# A helical minibinder against a Shewanella head-tail connector protein

The binder covered a mostly helical surface of a head-tail connector protein from Shewanella. Methionine, leucine and aromatic side chains made up much of this patch, with polar and acidic groups among and around them. All structures and outcomes described here came from computation, and none was measured.

Target sequence: MIPRVINKASYYDVDLQLIRDHIREWDDEIAPDDYLKALSNSAWSWIENYLNRQLSKSLVELTIDEDIAGRPFYLPYGEVISIVDVKDKKSKPVSYQYDSGSERITLSRGFQTPYKVVFECGYLAYSVIPQSIRMAHLMLVATLYQQREDQSPIGVNSVSFNIKALLDTFRYRPI

Starting binder, 72 residues: MRKRERAFRQLKFILRNLDRDEFKRFLKSLRSNYKNYSPDEIKYNLEALLYLAKKFDFGEEVEQFFKFFFKR

Modelled complex:
């Protein structure tokens, strides 16, 4: 199964004053708005990769070569907003059932591989993102800011296990 | 940046914002993943937790977490 993100919303704009207030607990310097926005986007991207999720709203095309009709399976990234389209090799619509409780989809039999499942995933608003993820984001922005201020080596394990511990409950199991 | 100060600031922020059940889940995650972190990181976190737990009334939860690291 091969996912491809075909459209992705911009990361959520966090109130820069919240970021500045959090950073001031660490440092007295004033950073330019554009710099803080870049760190915020970097932190969101890191958290998405760590969680194996899309945090901003994303449109994903999943190509399935396997014969999995009749067997429930998980869509990549989780947090499914909607199933947009399911087609077979000949672009015929494929009947399916999506169980939101288990977050699994089952494709009907009688269609030809490869299947293409197009779905939306992620969170619809910043306020809907779990608090622990939002906290981890602020903490990670502060970490990135402080590392550049201290001129520390970049690329060494810079993300503390406190940040990872906030995130671990939300890690998505790969298919 | 000094890892001790970072641990203290992060844990202070966490303790201000998490309720008791959320904090228990956070500690469980730290415990489950401690082998992935250096002894210094673990040490600095434990020092900060001990100090901050007194201020935020999470002493019982932190004591159970410490027992995990001090039992042989």
């Amino acid at each position: 199964m091969i996912p491809r993100v075909i459209n992705k919303a911009s990361y959520y704009d966090v109130d820069l004053q919240l970021i500045r207030d959090h950073i001031r607990e660490w440092d007295d310097e004033i950073a330019p708005d554009d710099y803080l926005k870049a760190l915020s986007n970097s932190a969101w991207s890191w958290i998405e990769n760590y969680l194996n999720r899309q945090l901003s709203k994303s449109l994903v095309e999943l190509t399935i070569d396997e014969d999995i009709a009749g067997r429930p399976f998980y869509l990549p990234y989780g947090e499914v907003i909607s199933i947009v389209d399911v087609k077979d090799k000949k672009s015929k619509p494929v009947s399916y059932q999506y169980d939101s409780g288990s977050e699994r989809i089952t494709l009907s039999r009688g269609f030809q591989t490869p299947y293409k499942v197009v779905f939306e995933c992620g969170y619809l608003a910043y306020s809907v993102i779990p608090q622990s993820i939002r906290m981890a984001h602020l903490m990670l922005v502060a970490t990135l800011y402080q590392q550049r201020e201290d001129q520390s080596p970049i690329g060494v394990n810079s993300v503390s296990f406190n940040i990872k511990a906030l995130l671990d409950t939300f890690r998505y199991r790969p298919i | 940046m000094r890892k001790r100060e970072r641990a203290f600031r992060q844990l202070k922020f966490i303790l201000r914002n998490l309720d008791r059940d959320e904090f228990k889940r956070f500690l469980k995650s730290l415990r489950s993943n401690y082998k992935n972190y250096s002894p210094d990181e673990i040490k600095y976190n434990l020092e900060a937790l001990l100090y901050l737990a007194k201020k935020f009334d999470f002493g019982e939860e932190v004591e159970q977490f410490f027992k995990f690291f001090f039992k042989r």

In the starting model, the binder's first helix lay across target H22, W26, M135 and M139. Its second helix met target F161, A165, L166 and D168, while N45 in its third helix reached target F161 and N162. Every substitution below refers to the binder.

## 1. L11->V, R16->K, K24->L and L30->I

The variant combining L11->V, R16->K, K24->L and L30->I performed about as well in silico as the starting design, which was retained. The shorter V11 only grazed target N162, and I30 held on to target F161 but lost A165. Positions 16 and 24 had no lasting contact before or after. New contacts elsewhere, including a hydrogen bond from binder Y37 to target D168, may have offset the losses.

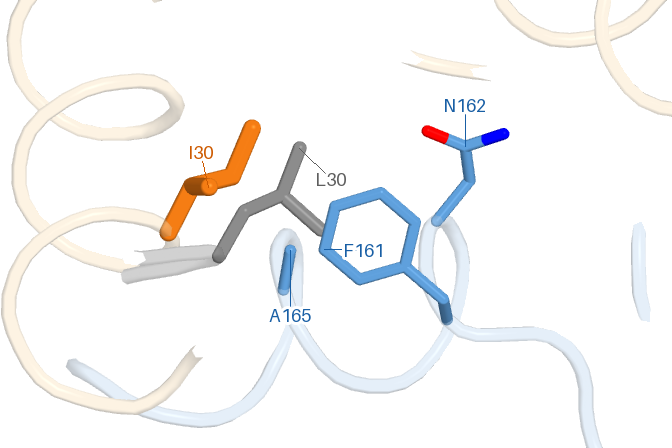
L30->I beside target F161, N162 and A165, with the old side chain gray, the new one orange and target residues blue. Here and below, any dashes link polar atoms that lie close in one sampled model; the description keeps to bonds found in a majority of the models.

## 2. F26->Q

With F26->Q in the second helix, the variant underperformed the starting design in silico by a wide margin. The phenylalanine had rested against target N162, A165 and L166, and without it no reliable binding mode emerged. A flexible, polar glutamine probably could not replace the broad nonpolar face of the ring.

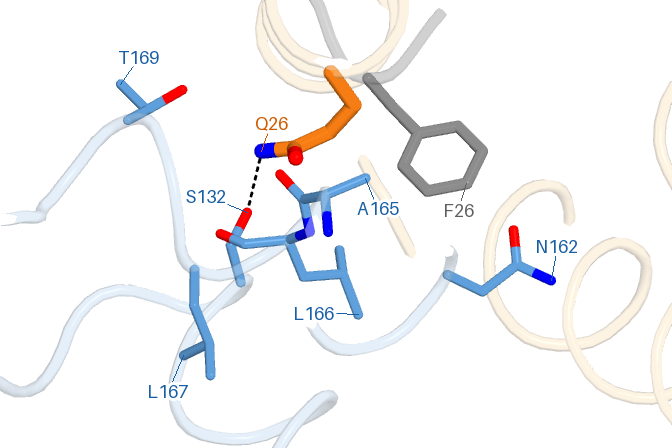
F26->Q with target N162, A165 and L166.

## 3. M1->F, F13->Y, L18->F and F26->S

Together, M1->F, F13->Y, L18->F and F26->S greatly underperformed the starting design in silico. The complex could not be modelled with confidence. Binder M1 had made no stable contact, but F13 had lain against target H22, M135 and M139, and L18 against M135. Losing the binder's F26 ring was a plausible cause, although the added hydroxyl at 13 or the extra bulk at 18 could also have contributed.

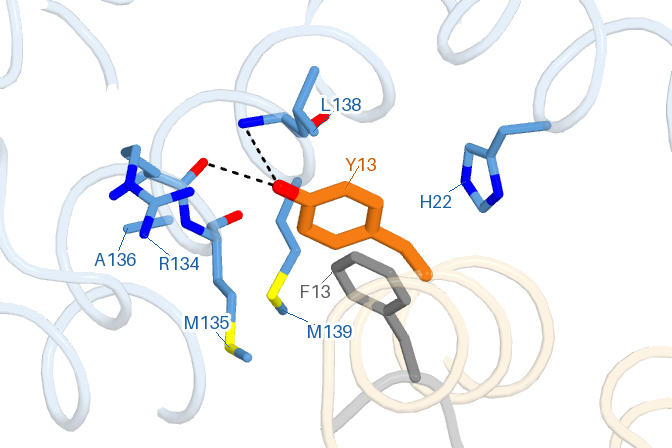
F13->Y with target H22, M135, L138 and M139.

## 4. L18->R

L18->R, in the loop after the first helix, caused the variant to underperform heavily in silico. Leucine had covered part of target M135, whereas the arginine variant found no dependable placement. A long, positively charged side chain may have been hard to accommodate beside that methionine.

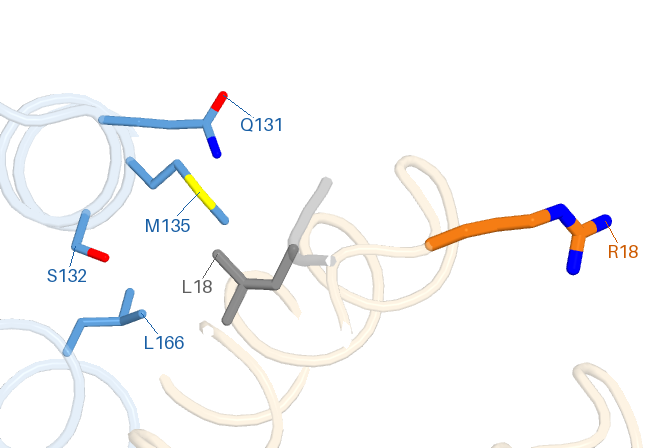
L18->R overlaid on the earlier pose, near target Q131, S132, M135 and L166.

## 5. L18->K

The L18->K variant also fell far short, underperforming the starting design in silico. Again, a leucine that had touched target M135 was gone and the binder's position became uncertain. The agreement between lysine and arginine suggested that their shared length and charge were at fault.

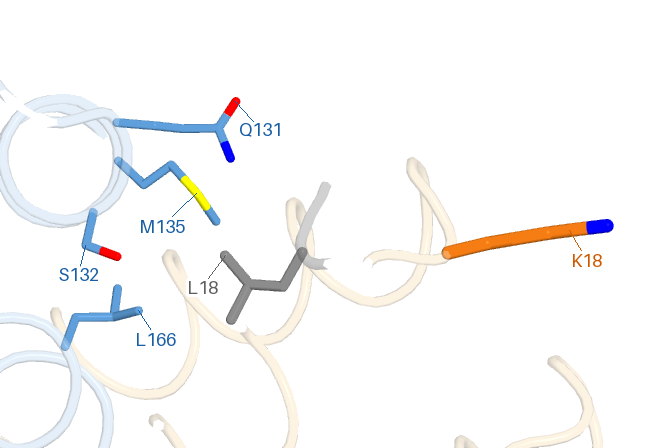
L18->K superimposed on the earlier pose, with target Q131, S132, M135 and L166.

## 6. I14->K

Introducing I14->K into the first helix gave a variant that severely underperformed in silico. Isoleucine had sat among target M135, M139, N162 and L166, and no credible complex was obtained with lysine. Burying a charge among these largely nonpolar neighbors would probably have cost it water without supplying an acidic partner.

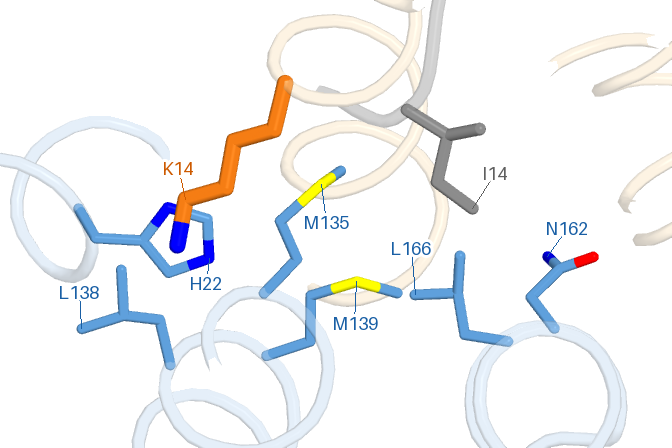
I14->K placed on the earlier pose, among target M135, M139, N162 and L166.

## 7. A7->I

The A7->I variant outperformed the starting design in silico and became the best design so far. In the first helix, alanine had just reached target N162, and isoleucine brushed both N162 and F161. Elsewhere, binder E5 settled against target W26, and binder Y37 formed a hydrogen bond to the backbone of target V159. The direct contacts were too light to explain the gain, though the larger side chain may have adjusted how the helices sat.

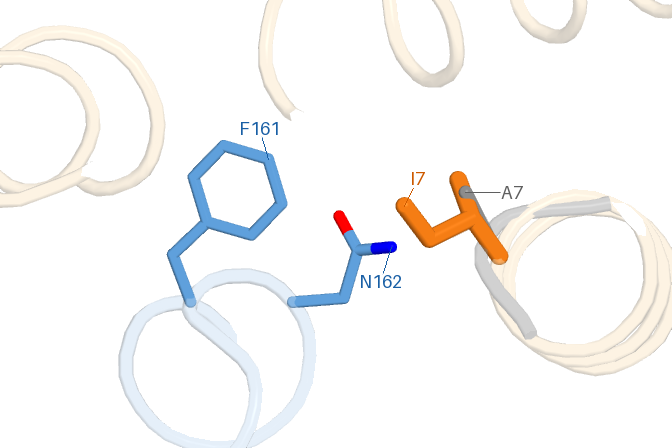
A7->I next to target F161 and N162.

## 8. I7->V, Q10->L, I14->Y and F26->Y

A variant carrying I7->V, Q10->L, I14->Y and F26->Y underperformed the best design so far in silico, and by a large amount. Its orientation on the target was unresolved. Leucine could not reproduce the hydrogen bond from binder Q10 to target S160, and the tyrosines added bulk and hydroxyl groups at two positions that had touched target L166. These changes could not be separated from each other or from the shortening at position 7.

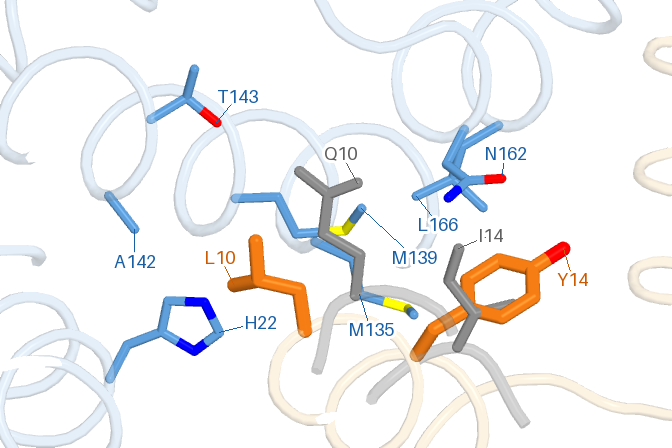
I14->Y and Q10->L overlaid on the earlier pose, with target M135, M139, N162 and L166.

## 9. S29->W

In silico, S29->W underperformed the best design so far. Serine in the second helix had touched target A165 and D168. Tryptophan extended this to F161 and K164 and donated a hydrogen bond to D168. However, binder F26 lost target L166, and binder N33 lost its own bond to D168. The large indole may have won its contacts by displacing a more useful neighbor.

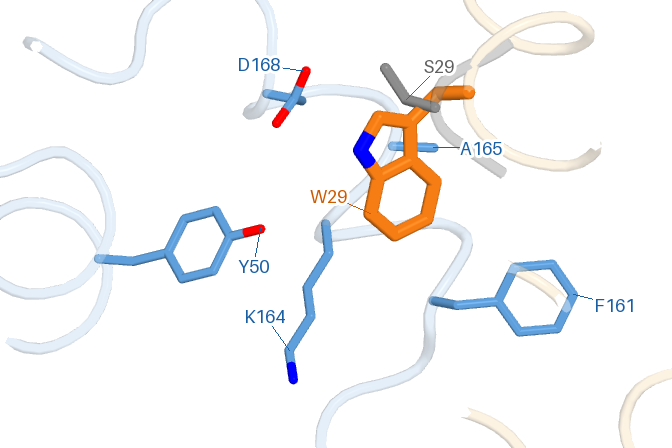
S29->W with target F161, K164, A165 and D168.

## 10. R2->L, E5->D, Q10->K and L18->V

Combining R2->L, E5->D, Q10->K and L18->V produced a variant that strongly underperformed in silico. The binder adopted a different pose. Positions 2 and 5 both let go of target W26, and position 2 also left Q146. Position 10 moved from target M139 and S160 to faint contact with A165, D168 and T169, while position 18 exchanged target M135 and L166 for F161. No single substitution could be blamed for the shift.

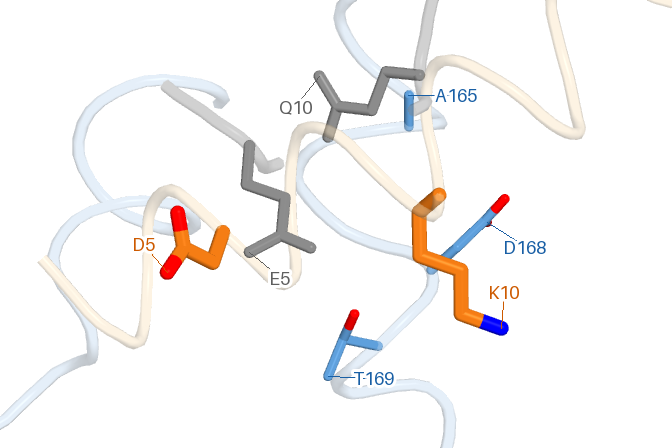
Q10->K and E5->D, with the old binder laid onto the new pose, and target A165, D168 and T169.

## 11. S29->I

S29->I left the variant roughly level in silico with the best design so far, and was not carried forward. Isoleucine touched target A165 and D168, as serine had. The bond from binder N33 to target D168 disappeared here too, so that loss alone was unlikely to explain the tryptophan result. Position 29 seemed to tolerate moderate bulk without profiting from it.

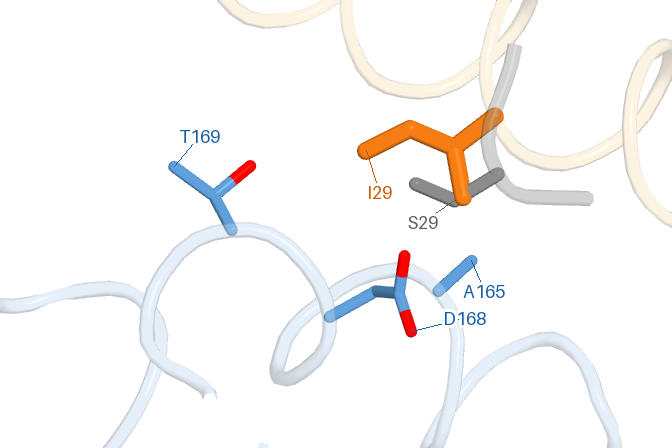
S29->I beside target A165, D168 and T169.

## 12. I7->L, Q10->W, F26->N and Y34->F

The set I7->L, Q10->W, F26->N and Y34->F markedly underperformed the best design so far in silico. No trustworthy pose remained. Binder I7 and Y34 had bordered target F161, Q10 had bonded to target S160, and F26 had covered target A165 and L166. Asparagine at 26 resembled the earlier glutamine substitution and might have been enough, but the bulky tryptophan at 10 was also suspect.

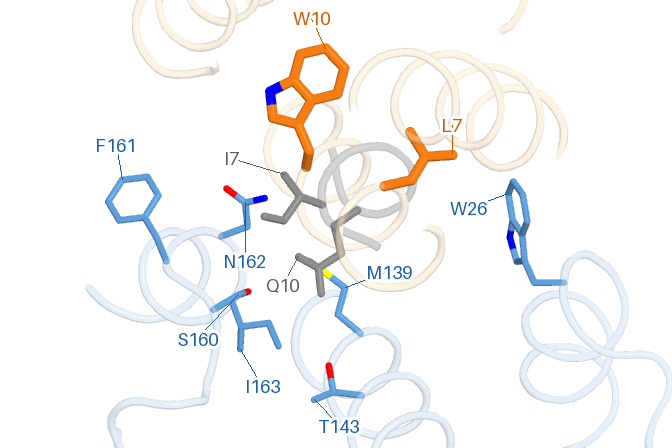
Q10->W and I7->L with target W26, M139, S160, F161 and N162.

## 13. Q10->I

On its own, Q10->I underperformed the best design so far in silico. Glutamine in the first helix had touched target M139 and hydrogen-bonded to S160. Isoleucine kept M139 and added target W26 and I163, but could not form the bond. The result suggested that a polar tip was worth more here than extra nonpolar contact.

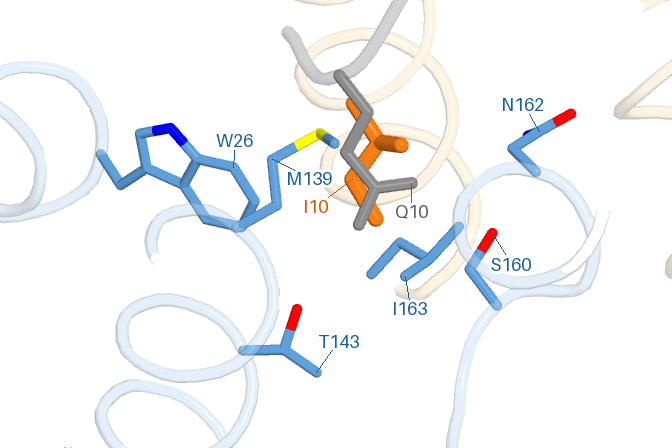
Q10->I among target W26, M139, S160 and I163.

## 14. R6->I

With R6->I, the variant outperformed the best design so far in silico and took its place, retaining A7->I. Arginine in the first helix had lain against target W26 and formed a salt bridge with D150. Isoleucine kept only the W26 contact, while binder R16 gained a salt bridge with target E25. A compact nonpolar group may have suited the indole better, and the D150 pairing appeared dispensable.

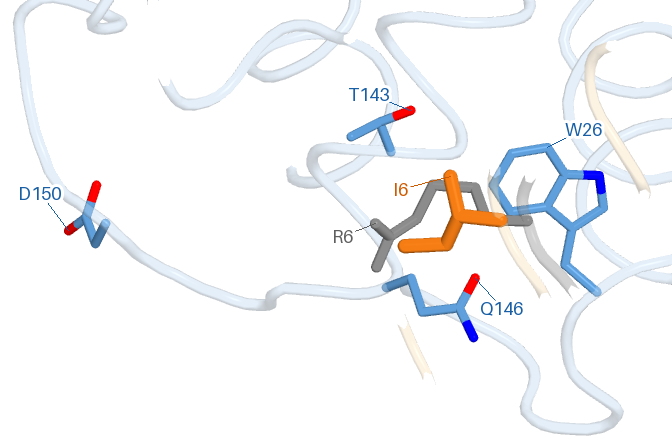
R6->I with target W26, Q146 and D150.

## 15. F26->I

The single substitution F26->I underperformed the new best design in silico by a long way. Phenylalanine had fitted against target N162, A165 and L166, but isoleucine merely skimmed the last two. Binder I14 also lost target L166, and binder S29 shifted from target A165 to T169. Nonpolar character was apparently insufficient without the reach and flat shape of the ring.

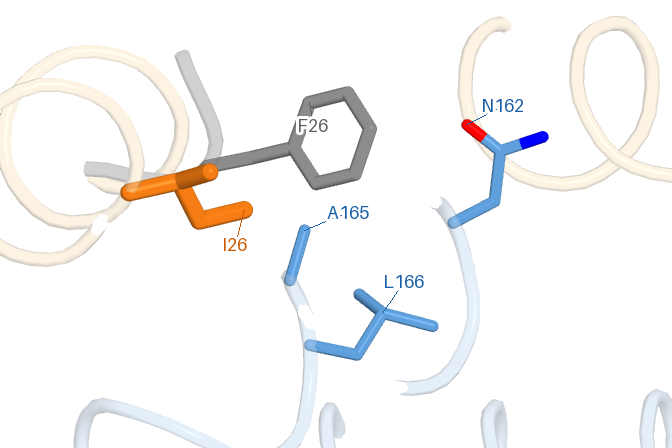
F26->I facing target N162, A165 and L166.

## 16. F13->W

Enlarging a first-helix ring through F13->W made the variant underperform drastically in silico. Tryptophan preserved the contacts with target H22, M135 and M139 and added L138, so the contacts did not account for the drop. The indole may have been too large to sit comfortably in this site.

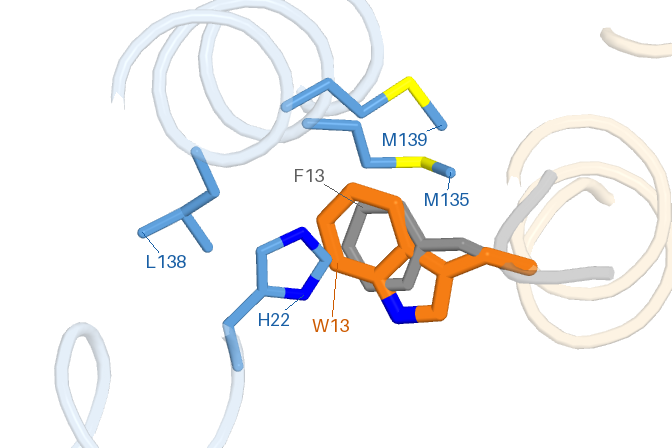
F13->W among target H22, M135, L138 and M139.

## 17. R9->L, Q10->E, L18->T and I42->L

The variant with R9->L, Q10->E, L18->T and I42->L outperformed the best design so far in silico, and all four substitutions were carried forward. L9 stayed against target W26 but gave up arginine's hydrogen bond to the backbone of target E25. E10 retained target W26, M139 and the bond to S160, and added a bond to N162. T18 only lightly touched target Q131 and M135, where leucine had covered M135 and L166. L42, in the third helix, came just within reach of target F161.

The additional bond at position 10 was consistent with a preference for a polar side chain, but no substitution was tested alone. Position 18 evidently could accept a small, neutral polar residue, at least in this combination.

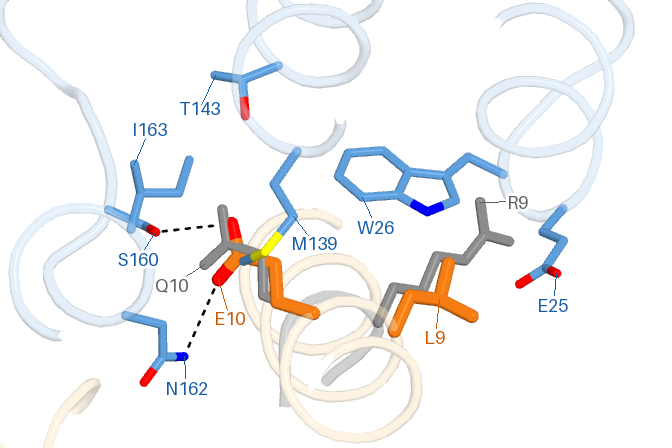
Q10->E and R9->L with target E25, W26, M139, S160 and N162.

## 18. F13->L, E22->W, R25->N and F26->L

Applied together, F13->L, E22->W, R25->N and F26->L sharply underperformed the best design so far in silico. The model gave no convincing arrangement of the two proteins. Binder E22 had hydrogen-bonded to target Q131, and binder R25 had grazed target T169. The leucines also removed the rings that had covered target M135 and M139 from position 13, and A165 and L166 from position 26. Losing both rings was a likely, though unisolated, cause.

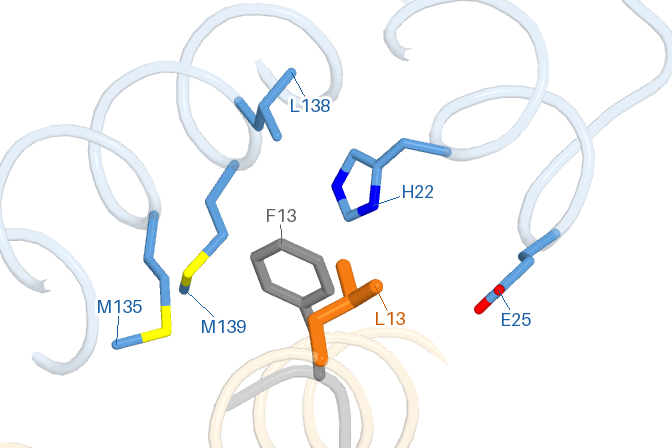
F13->L superimposed on the earlier pose, with target H22, M135, L138 and M139.

## What the target wanted from a binder

The best design overall was variant 17, carrying R6->I, A7->I, R9->L, Q10->E, L18->T and I42->L. It far outperformed the starting design in silico, and its interface was predicted with confidence.

Final binder: MRKREIIFLELKFILRNTDRDEFKRFLKSLRSNYKNYSPDELKYNLEALLYLAKKFDFGEEVEQFFKFFFKR

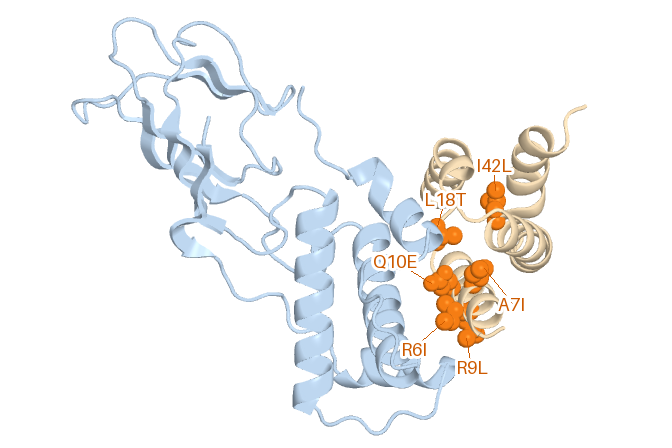
The final complex, with the target pale blue, the binder pale orange and side chains that differ from the start as orange spheres.

The predictions favored a closely fitted nonpolar center: binder F13 against target H22, M135, L138 and M139, binder I14 against target M139 and L166, and binder F26 against target N162, A165 and L166. Every variant that altered one of these positions fared far worse.

Around this center, they favored isoleucine at binder position 6 against target W26, isoleucine at 7, and a hydrogen-bonding side chain at 10 directed toward target S160 and N162. Leucine at 9 and threonine at 18 were compatible with the best result. Binder L30, Y37 and N45 surrounded target F161, and binder S29 and N33 bonded to target D168, although these roles were less directly tested.

The predictions argued against lysine at 14, long positive side chains at 18, isoleucine at 10, tryptophan at 13 or 29, and giving up the phenylalanine at 26. On this surface, they favored suitable size and polarity over simply adding contacts.